Q: What is the starting design, and how does it sit? The target is the protein adenylyltransferase MntA from Thermococcus cleftensis: MAMLTLEEIESILTAHKKELRERFGVREIGVFGSYVRGEAKEDSDVDILVDFEEIPSLLKFIELEEYLEALLGLRVDLVMKSSLKSGIAKTVLREVVYV
The binder is a nanobody, numbered sequentially along its chain: QWQLVESGGGLVQAGGSLRLSCTASGFTVSRYDMGWYRQTAGNEREWVAFITSLGYANYADSVKGRFTISRDNAKNTVYLQMNSLKPEDTAVYYCAAAERFPVRLSWGQGTPVTVSS

Computed backbone of the complex, before any changes:
Amino acid sequence: MAMLTLEEIESILTAHKKELRERFGVREIGVFGSYVRGEAKEDSDVDILVDFEEIPSLLKFIELEEYLEALLGLRVDLVMKSSLKSGIAKTVLREVVYV
Amino acid sequence: QWQLVESGGGLVQAGGSLRLSCTASGFTVSRYDMGWYRQTAGNEREWVAFITSLGYANYADSVKGRFTISRDNAKNTVYLQMNSLKPEDTAVYYCAAAERFPVRLSWGQGTPVTVSS
Repeated sequence: MAMLTLEEIESILTAHKKELRERFGVREIGVFGSYVRGEAKEDSDVDILVDFEEIPSLLKFIELEEYLEALLGLRVDLVMKSSLKSGIAKTVLREVVYV
Repeated sequence: QWQLVESGGGLVQAGGSLRLSCTASGFTVSRYDMGWYRQTAGNEREWVAFITSLGYANYADSVKGRFTISRDNAKNTVYLQMNSLKPEDTAVYYCAAAERFPVRLSWGQGTPVTVSS
């Protein structure tokens, strides 16, 4: 798979924010993990933090994950902000880059 | 071929607890998003809880704080611990596995739960 830079990932997500909001109910979306820390490799998954107007069903959640993978051409690890445990949440929220 | 087999349903008094199990064959549960739905007569199945392949759990508002989804990868099994049960929780509970390419849910046969007042 071709690698993207963090800036390219941010640009693609920004360009699709209307559809993310209207089709999937996404309130906030950002990138965290290796892409933000400058540690990503060719086989790295993109860690994406998402927050929703309403917590989605399982089906809607996997539809969003597949949609994001198609947009980016990369494997995506999709994480809901509401599901973060308190010990991990501080680290993720400090590094996340919202678009 | 993927199979999901639920067990653990039954009759319980309000305030009681049940643990549902969903044992999978044909795939490894830890590689997929897994969940529980429930259905009452005349209604569509509604989602209850799911656990992502990364291990993050999510719950419908109506069950949050009372139900816990978990998995045991060694047994290839997903659980739903249901505490403080209410008559409104009466339903057939279905295990679901999230397939990709295309996106769809694979279902078990369902396990009925009845909560008496």

A: Every structure and binding verdict here is predicted, not measured. The binder's framework W47 and CDR2 cover target I55 to L58, F61 and a stretch from D77 to S83. CDR3 lies against the helix carrying target L58, L59 and I62, with binder R100 reaching its glutamates.

Q: Binder V103, in CDR3, rests on target I62, E63 and E66. Which binds more strongly, V103T or its parent, the best design so far?

A: Neither; they look equivalent in prediction, so the parent stays. Threonine hydrogen-bonds to target E66, but binder A98 loses target L58, perhaps offsetting that gain.

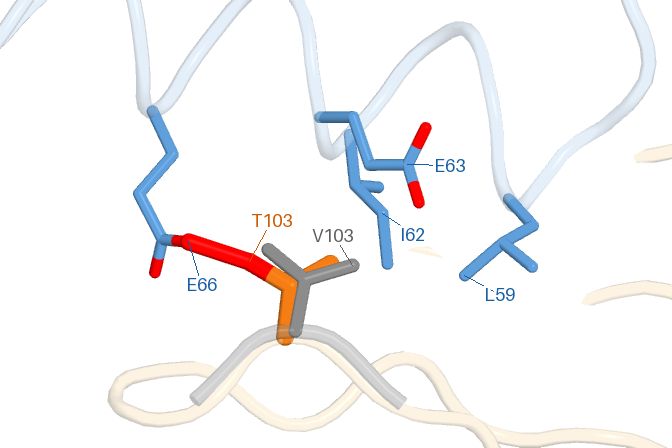
V103T, with the old side chain gray, the new orange, and target L59, I62, E63 and E66 blue. Here and below, any dashes link polar atoms that lie close in one sampled model; the text counts only contacts that most of the models share.

Q: Binder G35 in CDR1 grazes target L58; in CDR3, E99 grazes target I62 and L105 covers target L58 and L59. Is G35L/E99F/L105F a weaker or stronger partner?

A: Far weaker, the prediction suggests. No reliable pose emerges. Three larger side chains may crowd the interface, but none can be blamed individually.

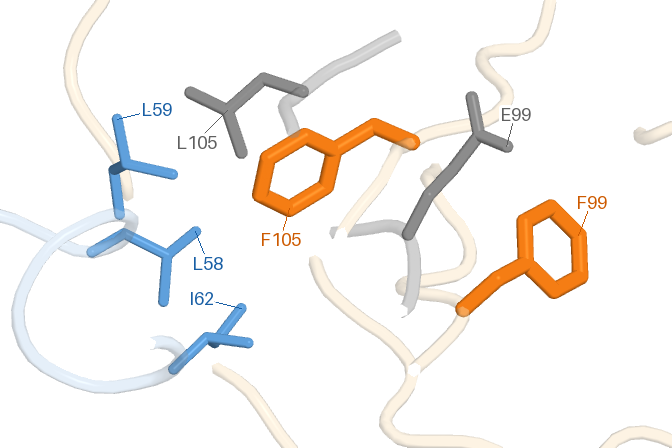
L105F and E99F beside target L58, L59 and I62.

Q: Should I prioritize V103I, enlarging the valine that meets target I62, E63 and E66?

A: There is no particular reason to; predicted binding is unchanged. Isoleucine touches the same residues, while binder R100 and F101 lose their polar bonds to target E66. Valine stays.

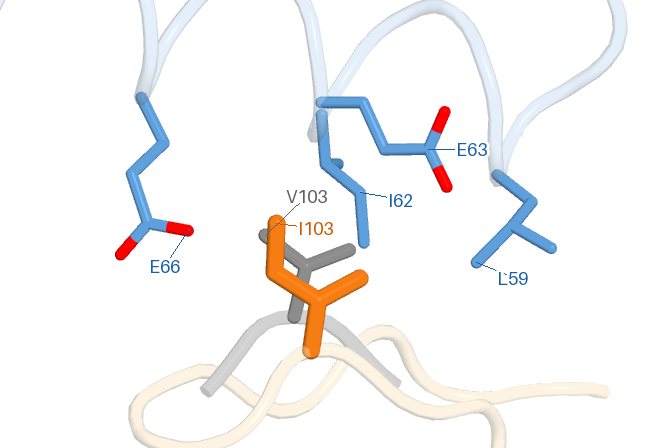
V103I beside target I62, E63 and E66.

Q: Binder Y56, in CDR2, lies against target V79 and S83. Is Y56L a poorer binder?

A: No, it is predicted to be equivalent, and the parent stands. Leucine keeps only target V79, so the ring seems dispensable here.

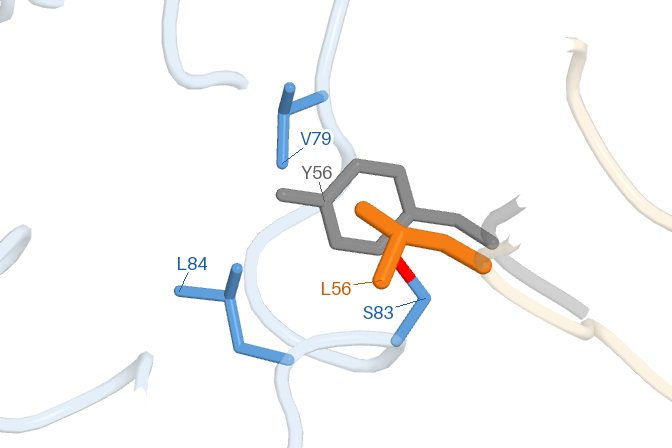
Y56L beside target V79, S83 and L84.

Q: Binder R100 forms salt bridges with target E65, E66 and E69. How does R100P affect recognition?

A: Predicted recognition suffers. Proline only brushes target E66. It removes a positive charge beside an acidic patch and constrains the CDR3 backbone, and either could matter.

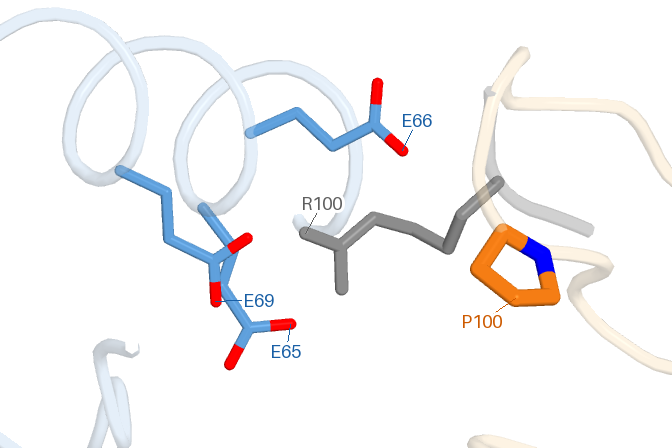
R100P beside target E65, E66 and E69.

Q: Alongside R100's salt bridges, binder F101 makes a backbone hydrogen bond to target E66, and V103 touches the same helix. Does R100K/F101W/V103E reduce affinity?

A: Yes, predicted affinity falls sharply, with no dependable pose. A new glutamate near target E63 and E66 may be repelled, though the mutations are not separated.

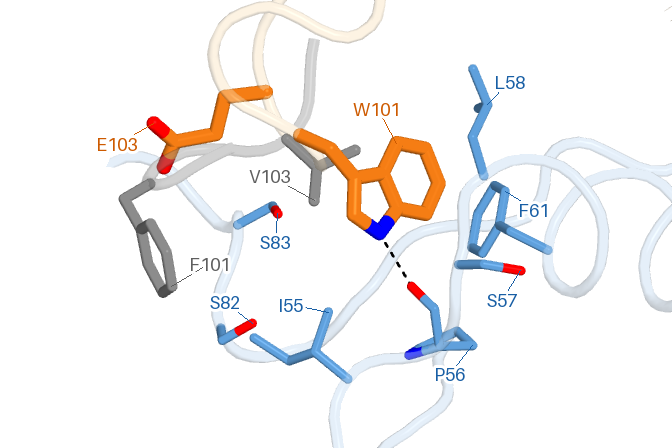
F101W and V103E, with the old binder overlaid on the new pose, near target I55 to L58, F61, S82 and S83.

Q: Binder S53, in CDR2, has no stable target contact. How does S53R rank against the parent?

A: The variant is predicted to bind more strongly and becomes the parent. Arginine forms salt bridges with target E65 and D77 and hydrogen-bonds to the backbone of target V76. Its length and charge probably recruit partners that serine cannot reach.

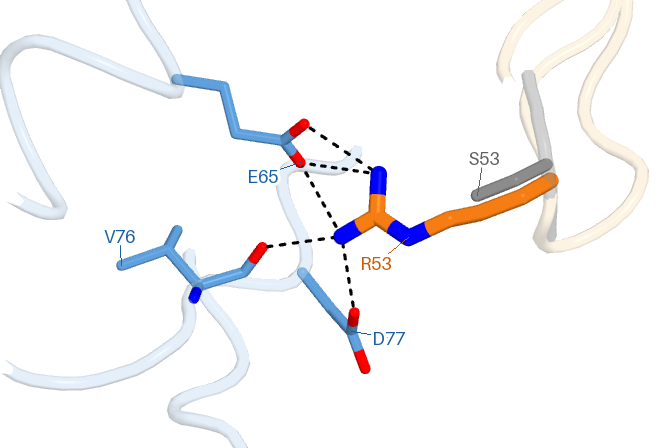
S53R beside target E65, V76 and D77.

Q: Binder D33, in CDR1, touches target I62 close to E65. Binder Y56 now covers target V79, S83 and L84, and binder E99 skims target I62. Is D33S/Y56L/E99D weaker or stronger?

A: Stronger, by prediction, and all three carry forward. Binder S33 and D99 make only glancing contacts, and L56 keeps target V79. Relieving repulsion between binder D33 and target E65 is a plausible cause, though no variant isolates it.

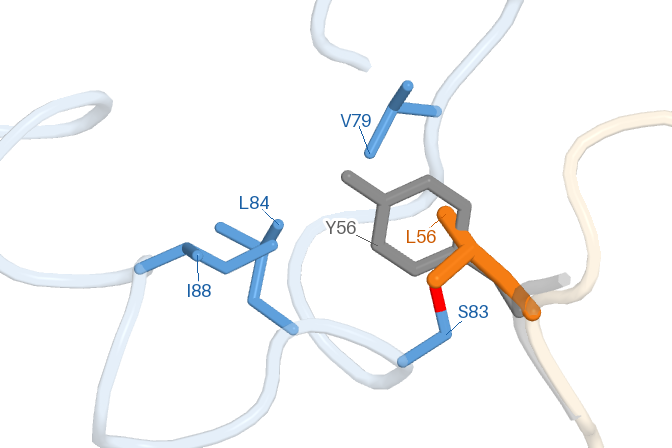
Y56L beside target V79, S83, L84 and I88.

Q: Binder L54, in CDR2, leans on target D77. Is L54V worth prioritizing?

A: No, predicted binding falls. Valine still touches target D77, but binder L56 loses target V79, and binder R31 approaches the like-charged target R75. The shorter, beta-branched side chain may shift how the loops sit.

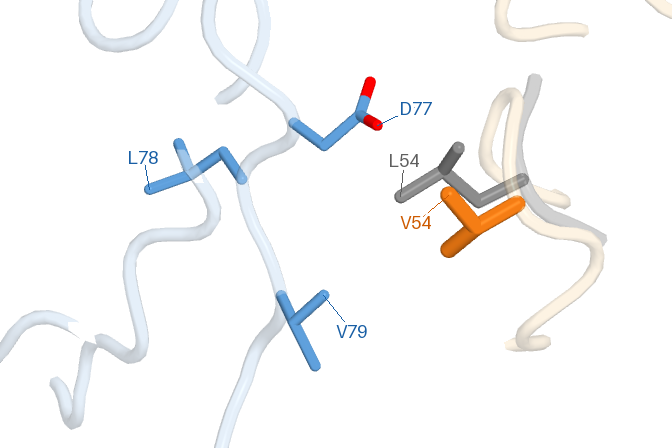
L54V beside target D77, L78 and V79.

Q: Binder T52, also in CDR2, sits against target F61. Is T52Q a poorer binder?

A: Yes, much poorer in prediction. Glutamine keeps that contact and adds a hydrogen bond to the backbone of target L78, so the contacts do not readily explain the drop. The space may suit only a short side chain.

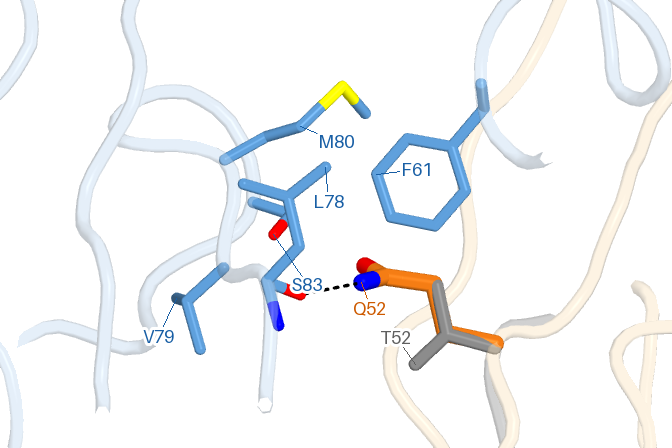
T52Q beside target F61, L78 and M80.

Q: Binder R53 holds target E65, D77 and the V76 backbone, though near the positive target R75. What does reverting with R53S do to recognition?

A: Modelled recognition suffers. Serine makes none of those contacts, supporting the idea that they outweigh any repulsion.

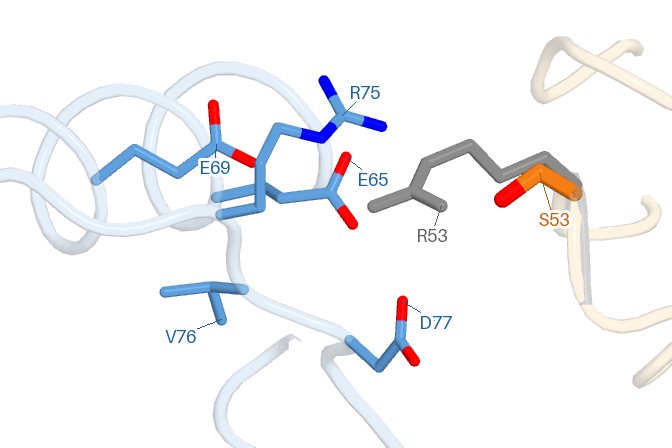
R53S beside target E65, R75, V76 and D77.

Q: Binder Y32, in CDR1, has no lasting contact; binder L56 touches target V79, and binder V103 meets target I62, E63 and E66. Does Y32T/L56F/V103T reduce affinity?

A: No, computed affinity rises slightly, making this the parent. Binder T32 remains out of contact, F56 spreads across target V79, S83, L84 and I88, and binder T103 adds a hydrogen bond to target E66. Broader packing may help, but the credit cannot be assigned; V103T alone is neutral in the starting design.

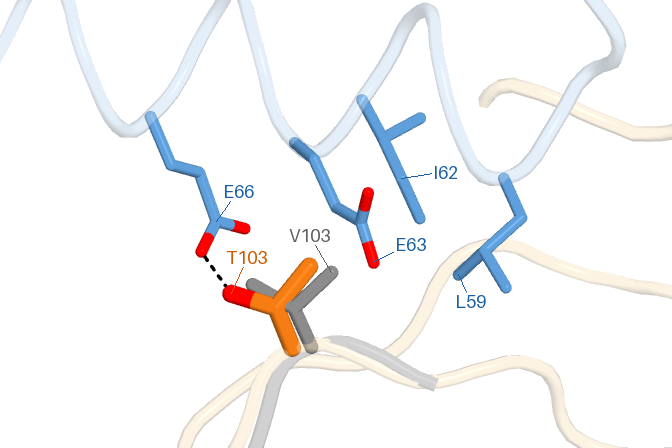
V103T beside target L59, I62, E63 and E66.

Q: Binder N58, in CDR2, touches target M80. Which binds more strongly, N58Q or the parent?

A: The variant has a slight predicted edge and is kept. Glutamine contacts target I55, M80 and S83 and hydrogen-bonds to target S82, although binder F56 loses target I88. One extra methylene probably brings the amide within reach.

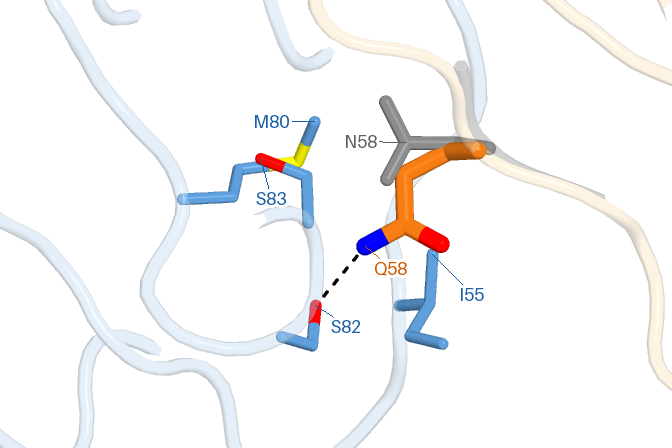
N58Q beside target I55, M80, S82 and S83.

Q: Binder R100 now pairs with target E66 and E69. Is R100K a weaker or stronger partner?

A: Neither, in prediction, so arginine stays. Lysine only grazes target E66, suggesting that those salt bridges are dispensable. Unlike proline, it preserves positive charge and backbone freedom, which may suffice.

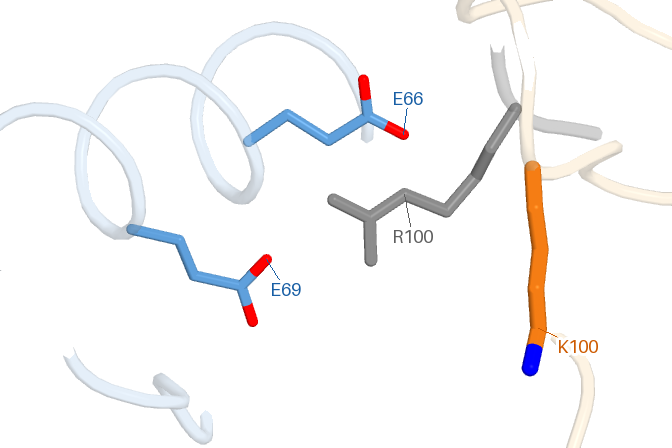
R100K beside target E66 and E69.

Q: Should I prioritize R53F, replacing the arginine bonded to target E65, D77 and V76?

A: No, binding is expected to fall. Phenylalanine scarcely reaches the two acids, and binder F56 loses target L84. As with serine, the missing charge and bonds are the likely cost; bulk seems no substitute.

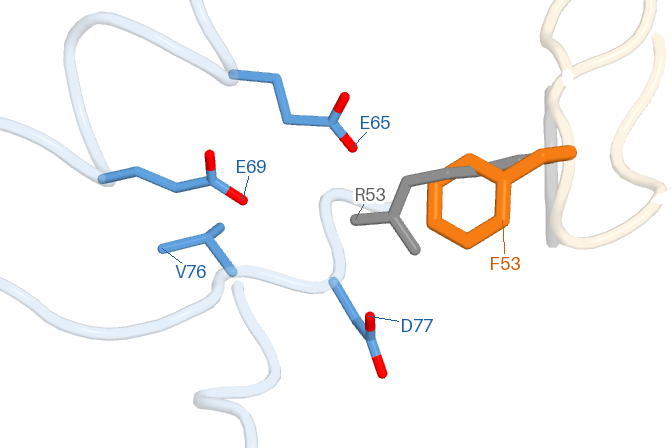
R53F beside target E65, V76 and D77.

Q: Binder S33 lightly touches target L58 and I62. Is S33I a poorer binder than the parent?

A: Yes, far poorer by prediction. Isoleucine presses against target L58 and F61, while binder F50, L54 and R100 lose interactions with target S57, D77 and E66, respectively. Added bulk may push the surrounding interface out of register.

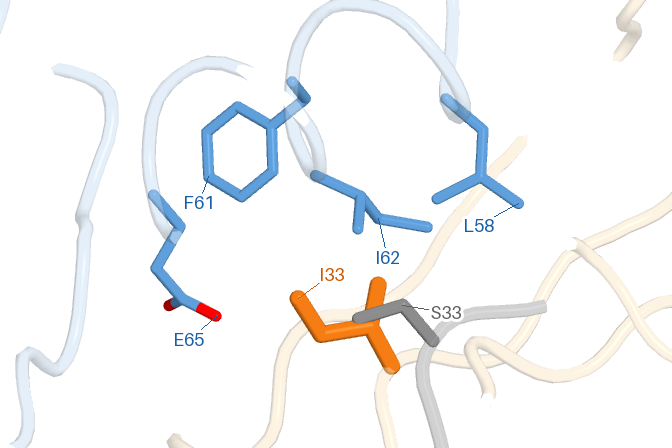
S33I beside target L58, F61 and I62.

Q: Binder S33 skims target L58 and I62, binder T52 meets target F61, and binder A57 in CDR2 grazes target S83. How does S33M/T52Y/A57E affect recognition?

A: Predicted recognition suffers badly, and no trustworthy pose remains. Crowding would agree with S33I and T52Q, though A57E may also contribute.

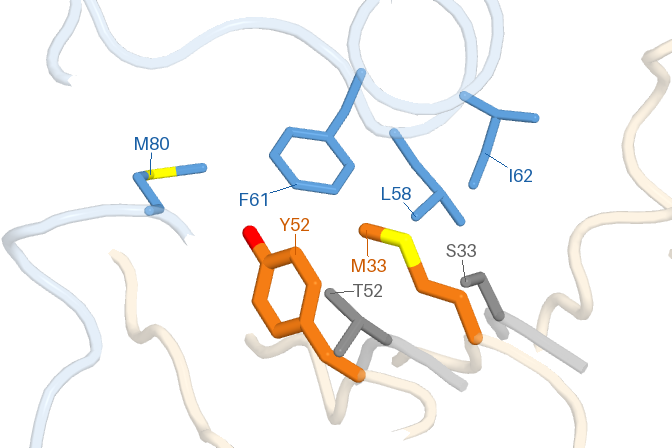
S33M and T52Y beside target L58, F61, I62 and M80.

Q: Which design is best overall?

A: The one carrying Y32T/D33S/S53R/Y56F/N58Q/E99D/V103T, which has a confidently modelled interface and is predicted to bind far better than the start: QWQLVESGGGLVQAGGSLRLSCTASGFTVSRTSMGWYRQTAGNEREWVAFITRLGFAQYADSVKGRFTISRDNAKNTVYLQMNSLKPEDTAVYYCAAADRFPTRLSWGQGTPVTVSS

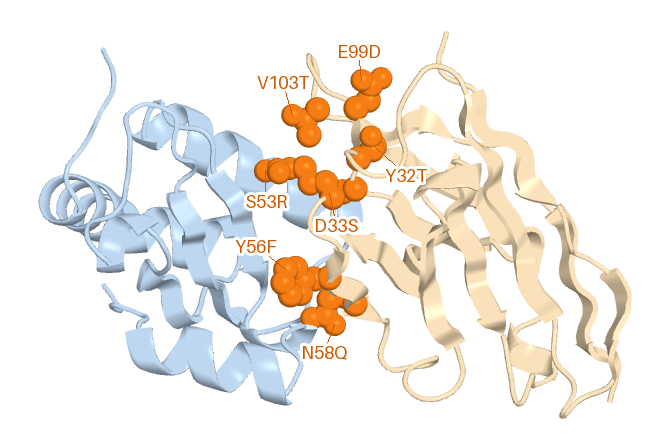
The final complex, with the target pale blue, the binder pale orange and side chains that differ from the start as orange spheres.

Q: What does this target want from a binder?

A: The predictions favor a packed core with charged edges. Binder W47, F50, T52, A98 and L105 cover the largely hydrophobic target surface from I55 to I62. Arginine at binder 53, reaching target E65 and D77, is the best-supported single gain, while binder 100 accepts arginine or lysine.

Elsewhere on the binder, they favor small residues at 33 and 52, leucine over valine at 54 and, slightly, glutamine at 58. Position 56 accepts an aromatic ring or leucine, and 103 takes valine, isoleucine or threonine. They disfavor bulk at 33 or 52, proline at 100, losing R53 and, more tentatively, acidic side chains facing the target's glutamates.